Side-chain changes in a nanobody designed against a plasmid stabilization protein

The target, a plasmid stabilization protein from Bacteroidota: MKYQIIWSDFSDQQLNEIFDYYSKKVNKRTATKIIQKILSEVIILEKTPFAGQIENTLTDRKISYRYLVCNSYKIIYSIIENEQLIRIADIFDTRQNPTKIEREK

The starting binder, a nanobody (VHH): QVQLQESGGGLVQAGGSLRLSCAASGFTFSTAIIGWYRQAPGKEREFVAWILIYDVKIYADSVKGRFTISRDNAKNTVYLQMNSLKPEDTAVYYCAREFDSDDNDDTYWGQGTQVTVSS

The predicted pose of the binder on its target:
């Protein structure tokens, strides 16, 4: 059985910001490869929704969050089991200040 | 064997709308990165929008809020809905499939479709 993956508006915005940053800093091709790498890691969740680690910094939320790590990026997601859905909530660079981790969820 | 065929271009007045289509074949459509670029006369070809797996969408700043990319996997077709068109949007619009190999990847291009926005 295969879960469907949906993206929050905030995670879409984060992908656009990553793309814009690397497009300007390096080039469009490099930005594309980075985005594709992130998406390739997310696809694993279709058949293994619990593969990510539990996100302990969000345990006081009603929703249980998990994460995957792709290079320097942390991908925050939740599982909606009764609908067989995975919602990608956030993507951020782990080299940034940790106080930014909880923004815009 | 990758083939991309654009359609839906034309002449439209400023403030108007157009919908471009790109029929695709020769690759696994549902997992490909497909998108739109445009090239105005005398300018470099520029990124407009991409649609990635799981319908993740990425837009250039100049078109956010006005353009919407989408796709129909049953028809192997990508769409670009262009609203609130401006004369600055006048360009040849190209459909593109990004090759995802790390070693040697070329972007595959369609033939282009002309969009002209008059004031």
């Amino acid at each position: 059985m295969k879960y469907q993956i949906i993206w929050s508006d905030f995670s879409d915005q984060q992908l656009n910001e990553i793309f814009d940053y690397y497009s300007k800093k390096v080039n469009k091709r490099t930005a594309t490869k980075i985005i594709q790498k992130i998406l390739s890691e997310v696809i694993i969740l279709e058949k293994t929704p619990f593969a990510g680690q539990i996100e302990n910094t969000l345990t006081d939320r009603k929703i249980s969050y998990r994460y995957l790590v792709c290079n320097s990026y942390k991908i925050i997601y939740s599982i909606i089991e009764n609908e067989q859905l995975i919602r990608i909530a956030d993507i951020f660079d782990t080299r940034q200040n940790p106080t930014k981790i909880e923004r815009e969820k | 064997q990758v083939q991309l065929q654009e359609s839906g271009g034309g002449l439209v007045q400023a403030g108007g709308s157009l919908r471009l289509s790109c029929a695709a074949s020769g690759f696994t459509f549902s997992t490909a990165i497909i998108g739109w670029y445009r090239q105005a006369p005398g300018k470099e070809r520029e990124f407009v929008a991409w649609i990635l797996i799981y319908d993740v969408k990425i837009y250039a700043d100049s078109v956010k809020g006005r353009f919407t990319i989408s796709r129909d996997n049953a028809k192997n077709t990508v769409y670009l809905q262009m609203n609130s068109l401006k004369p600055e949007d006048t360009a040849v619009y190209y459909c593109a499939r990004e090759f995802d190999s790390d070693d040697n990847d070329d972007t595959y291009w369609g033939q282009g479709t002309q969009v002209t926005v008059s004031s």

All structures and binding outcomes described here were computed, and none was measured. Residues are numbered sequentially along each chain, without an antibody numbering scheme.

The site was mostly helical, with target I5 and W7 contributed by a strand. Its hydrophobic residues included L15, F19, I35, L39 and I43, accompanied by polar N16, T32 and Q36 and charged D20, K28, R29, K33 and E46. In the starting model, the binder's CDR2 stretched across this surface, while CDR3 approached target R29 and Q36. Each mutant was compared with the reference, the best design up to that point, which was initially the starting binder.

The first mutant combined W50K and K57H in CDR2 with E98T in CDR3, and it ranked lower. Binder W50 had rested against target F19, K28 and T32, and the K57 backbone had hydrogen-bonded to target N16, whereas E98 had no consistent partner. The mutant could not be placed reliably on the target. Replacing a broad indole with a positive charge near target K28 was a plausible cost, but the three effects could not be separated.

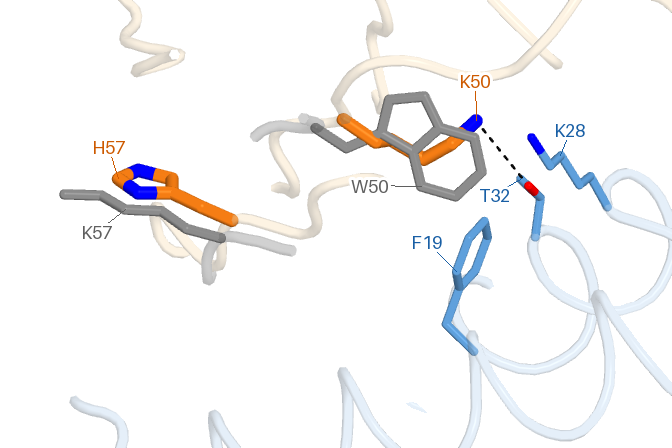
Binder changes W50K and K57H near target F19, K28 and T32, with old side chains in gray, new ones in orange and target residues in blue. Dashes in these pictures mark polar contacts in a single prediction; some don't hold up in repeat predictions, and the text doesn't count them.

Y54E, in CDR2, was predicted to bind more weakly. The tyrosine had lain against target I5, I43 and E46 and formed a hydrogen bond with E46. No dependable model of the new complex emerged, but glutamate probably offered too little nonpolar surface to the isoleucines and brought a like charge toward E46.

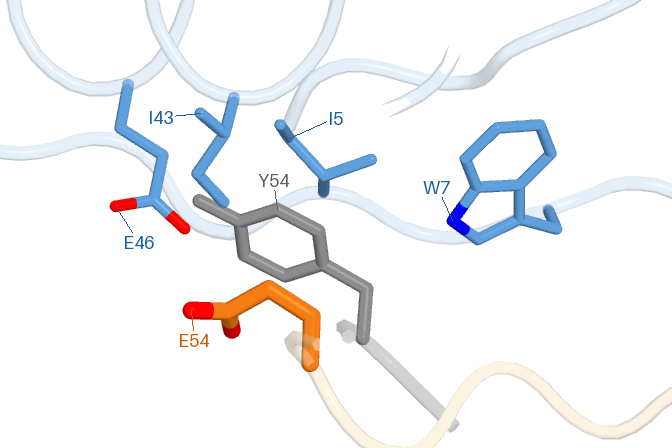
Binder change Y54E with target I5, W7, I43 and E46.

Predicted affinity decreased when W50T, L52S and D105S were made together. Besides shrinking the tryptophan, these changes removed a CDR2 leucine that touched target L39 and a CDR3 carboxylate that formed a salt bridge with target R29. The mutant's placement was uncertain, and lost packing, lost charge pairing or both might have been responsible.

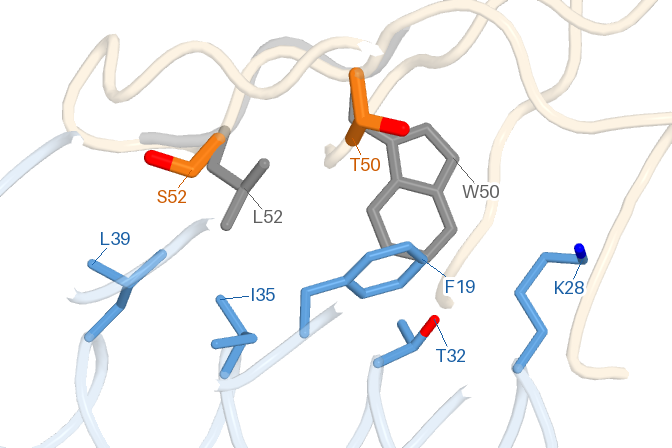
Binder changes W50T and L52S, superimposed on the earlier pose, with target F19, K28, T32, I35 and L39.

The CDR2 change I53E was expected to reduce affinity. Isoleucine had made a hydrophobic contact with target L39. Although the glutamate's position could not be established, a carboxylate there would presumably give up water without finding a polar partner in return.

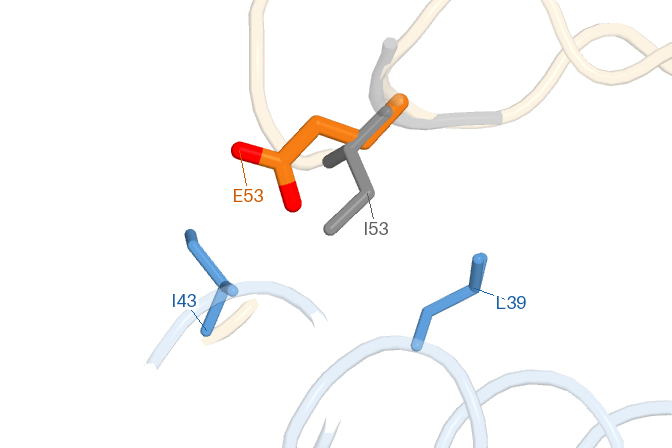
Binder change I53E beside target L39 and I43.

I58T, further along CDR2, also ranked lower. The isoleucine had fitted against target N16, F19 and I35, and the mutant gave no trustworthy binding geometry. Threonine keeps the branched shape but is shorter and carries a hydroxyl, which suggested that nonpolar bulk mattered here.

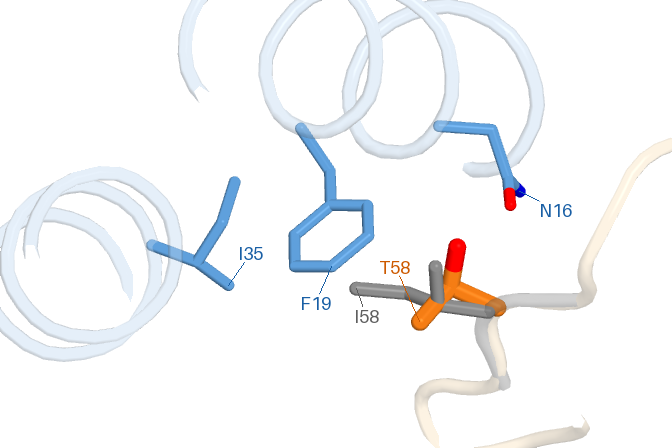
Binder change I58T, overlaid on the earlier pose, with target N16, F19 and I35.

A mutant carrying Y54V, I58M and D100A was predicted to bind more weakly, leaving the starting binder as the reference. Valine lacked the tyrosine's reach toward target I5, I43 and E46, methionine put a more flexible chain at the position facing target F19, and alanine trimmed a CDR3 residue that had touched target Q36. With three changes and no secure model of the complex, the loss could not be assigned to any one.

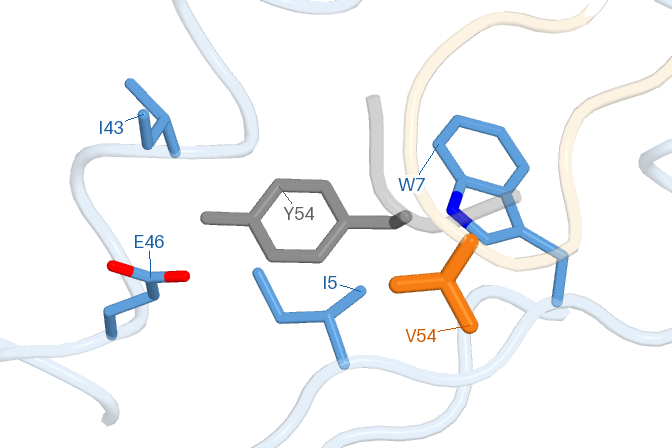
Binder change Y54V, set onto the earlier pose, with target I5, W7, I43 and E46.

With L52F, predicted affinity increased, and this mutant became the reference. Leucine had contacted only target L39, whereas phenylalanine spanned T32, I35 and L39 on successive turns of a helix. Nearby, binder Y54 gained contacts with target W7 and V42, and binder V56 with target L39, although framework Y37 parted from target K28. The larger ring appeared to fill space that leucine had left open.

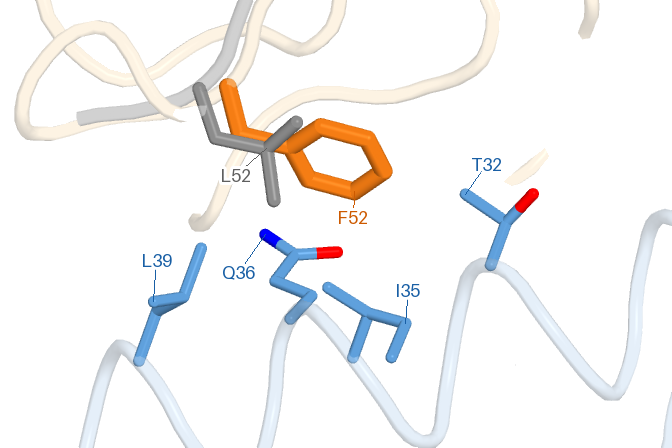
Binder change L52F with target T32, I35, Q36 and L39.

D100L, in CDR3, ranked far higher and was carried forward alongside L52F. In the reference, the aspartate no longer had any consistent contact. Leucine settled against target T32, K33 and Q36, while binder W50 exchanged its packing on target T32 for a hydrogen bond and binder F99 lost touch with target Q36. Polar side chains such as those of threonine, lysine and glutamine also present methyl or methylene groups. Leucine probably covered these without the cost of desolvating a charge.

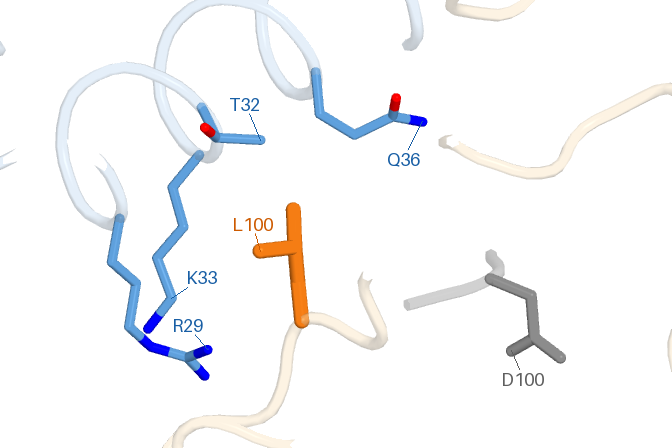
Binder change D100L with target R29, T32, K33 and Q36, the old binder superimposed on the new pose.

D105Y was expected to reduce affinity greatly. The aspartate had formed a salt bridge with target R29, and tyrosine, though it lay against R29 and T32, could not replace that charge pairing. Binder I33 also lost its contact with target T32, W50 its hydrogen bond to the same residue, and F52 its contact with target Q36. Unlike the aspartate at position 100, this one seemed to be valuable for its charge.

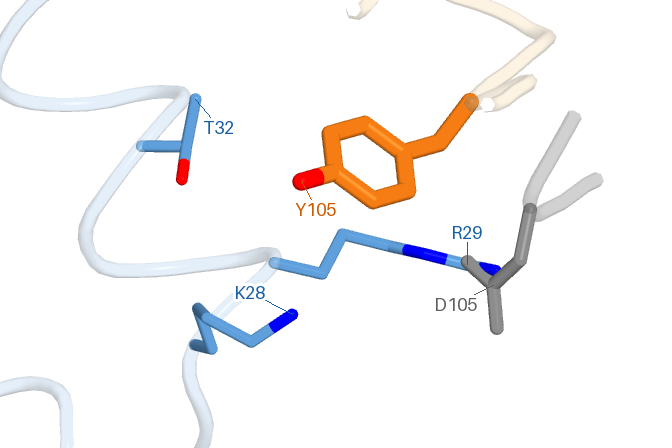
Binder change D105Y near target K28, R29 and T32.

I53L left predicted affinity about the same and was not retained. The side chain's contact moved from target L39 to I43, one aliphatic partner for another. Taken with the glutamate mutant, this suggested that hydrophobic character mattered more at position 53 than exact branching.

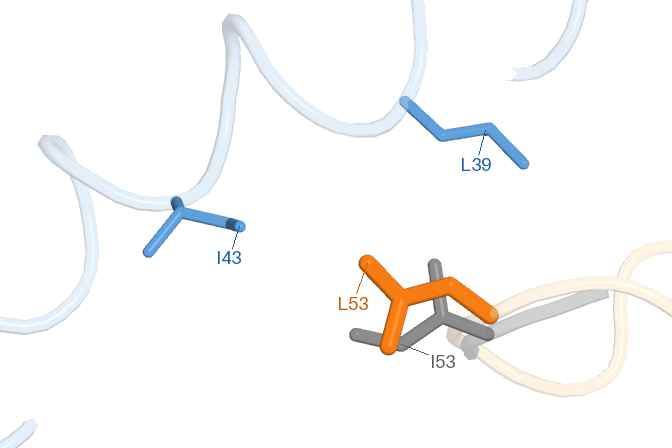
Binder change I53L with target L39 and I43.

The combination of I33Q, Y59H and E98D ranked about level with the reference, which stayed in place. In CDR1, glutamine only grazed target T32 and Q36, where isoleucine had packed. In CDR2, histidine kept just a marginal contact with target N16, to which the Y59 backbone had been hydrogen-bonded. The shorter acid at binder position 98 preserved the salt bridge to target R29 and also packed against it. Either the weakened contacts contributed little or the changes offset one another.

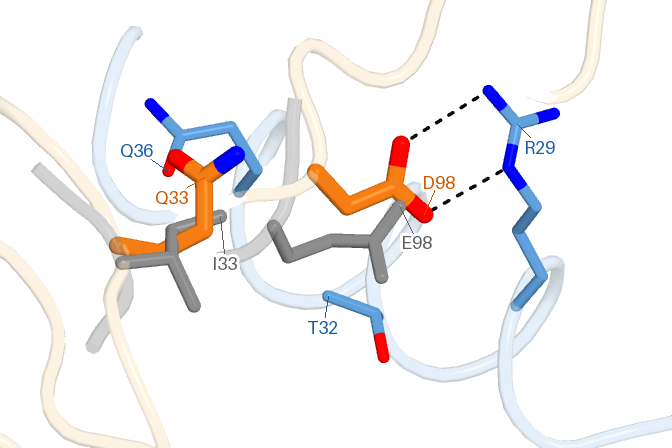
Binder changes E98D and I33Q with target R29, T32 and Q36.

Predicted affinity decreased with Y54G. Tyrosine had covered target I5, W7, V42, I43 and E46, but glycine scarcely reached I43. The effect spread along the binder: V56 left target L15, K57 lost its backbone hydrogen bond to target N16, and framework K64 lost a salt bridge with target D20. A substantial side chain at position 54 apparently helped seat this whole segment.

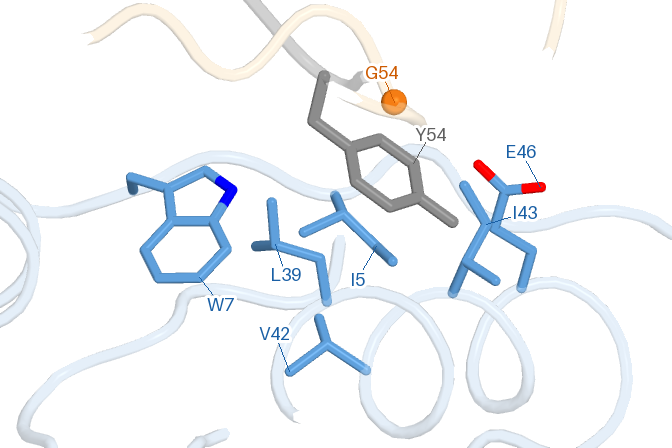
Binder change Y54G with target I5, W7, L39, V42, I43 and E46.

F52G was predicted to bind far more weakly. The ring had bridged target T32, I35, Q36 and L39, and glycine maintained none of these contacts. Binder W50 shifted its packing from target F19 to T32 and I35, perhaps toward the vacancy, and binder L100 lost contact with target Q36. The order of phenylalanine, leucine and glycine at this position was consistent with a preference for a large nonpolar surface, although leucine and glycine were not compared directly.

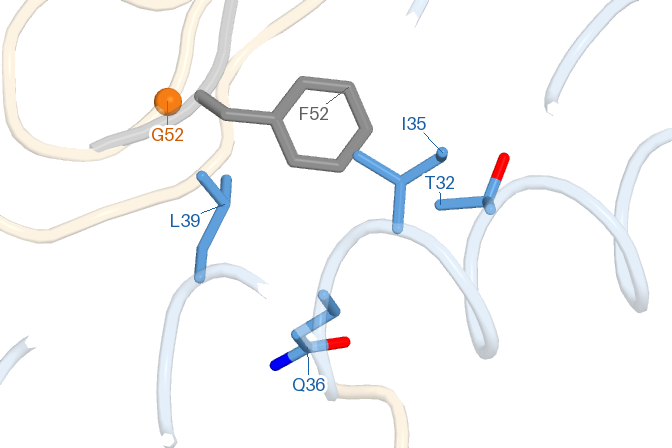
Binder change F52G with target T32, I35, Q36 and L39.

N104Q, in CDR3, made no appreciable difference to the ranking and was set aside. Asparagine had only brushed target R29, and glutamine found no regular partner. A conservative change at the rim of the interface probably had little to gain or lose.

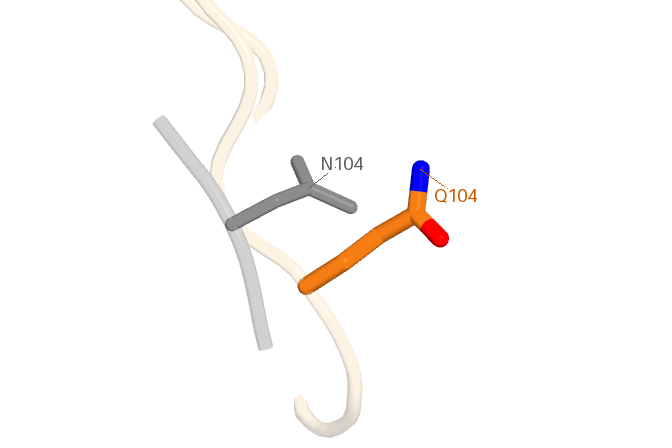
Binder change N104Q, with no target residue near enough to be drawn.

K57H, this time on its own, ranked lower. Both lysine and histidine made the backbone hydrogen bond to target N16, so the contacts did not explain the difference. Lysine was kept.

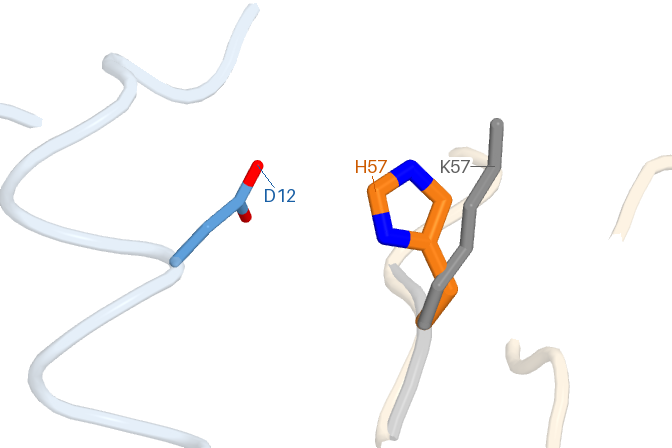
Binder change K57H with target D12.

Together, Y54L, S101N and D106R were expected to enhance affinity, and all three entered the reference. Leucine retained the contacts with target I5, W7, V42 and I43, gave up those with E46, and added a backbone hydrogen bond to W7. In CDR3, position 101 lost its faint contacts with target R29 and K33, while position 106 remained at the fringe of R29. Binder I53 gained target I43 and binder L100 traded target Q36 for R29, but the K57 hydrogen bond to target N16 disappeared. Leucine was the most closely engaged of the new residues, yet no mutant isolated its effect, so the gain belonged to the combination.

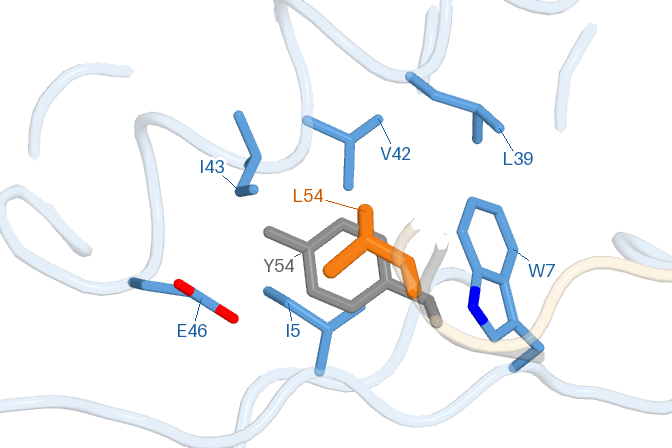
Binder change Y54L with target I5, W7, L39, V42, I43 and E46.

The best design overall carried L52F, Y54L, D100L, S101N and D106R. It ranked far higher than the starting binder, and its interface was modelled with confidence.

Its sequence: QVQLQESGGGLVQAGGSLRLSCAASGFTFSTAIIGWYRQAPGKEREFVAWIFILDVKIYADSVKGRFTISRDNAKNTVYLQMNSLKPEDTAVYYCAREFLNDDNDRTYWGQGTQVTVSS

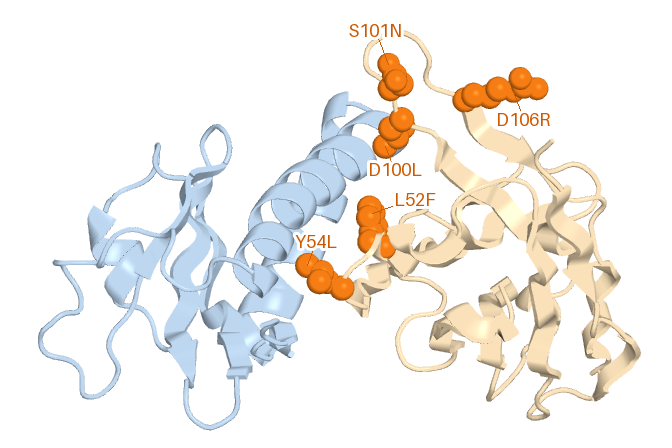
The whole final complex, with the target in pale blue, the binder in pale orange and side chains that differ from the start as orange spheres.

For this target, the predictions favored a broad hydrophobic face on CDR2. The clearest preference was for an aromatic ring at binder position 52, across target T32, I35, Q36 and L39. Around it they favored an aliphatic residue at 53, a sizeable hydrophobic residue such as leucine or tyrosine at 54 against target I5, W7, V42 and I43, and isoleucine at 58 beside target F19. Binder W50 also lay against F19, although it was never changed alone.

In CDR3, the predictions favored leucine at 100 over the carbon portions of target T32 and K33, together with acids facing the target's basic residues. In the final model, binder E98 paired with target R29 and binder D105 with target K33. They argued against glycine at binder positions 52 or 54, glutamate at 53 or 54, histidine at 57, threonine at 58, and exchanging the charge at 105 for a tyrosine ring.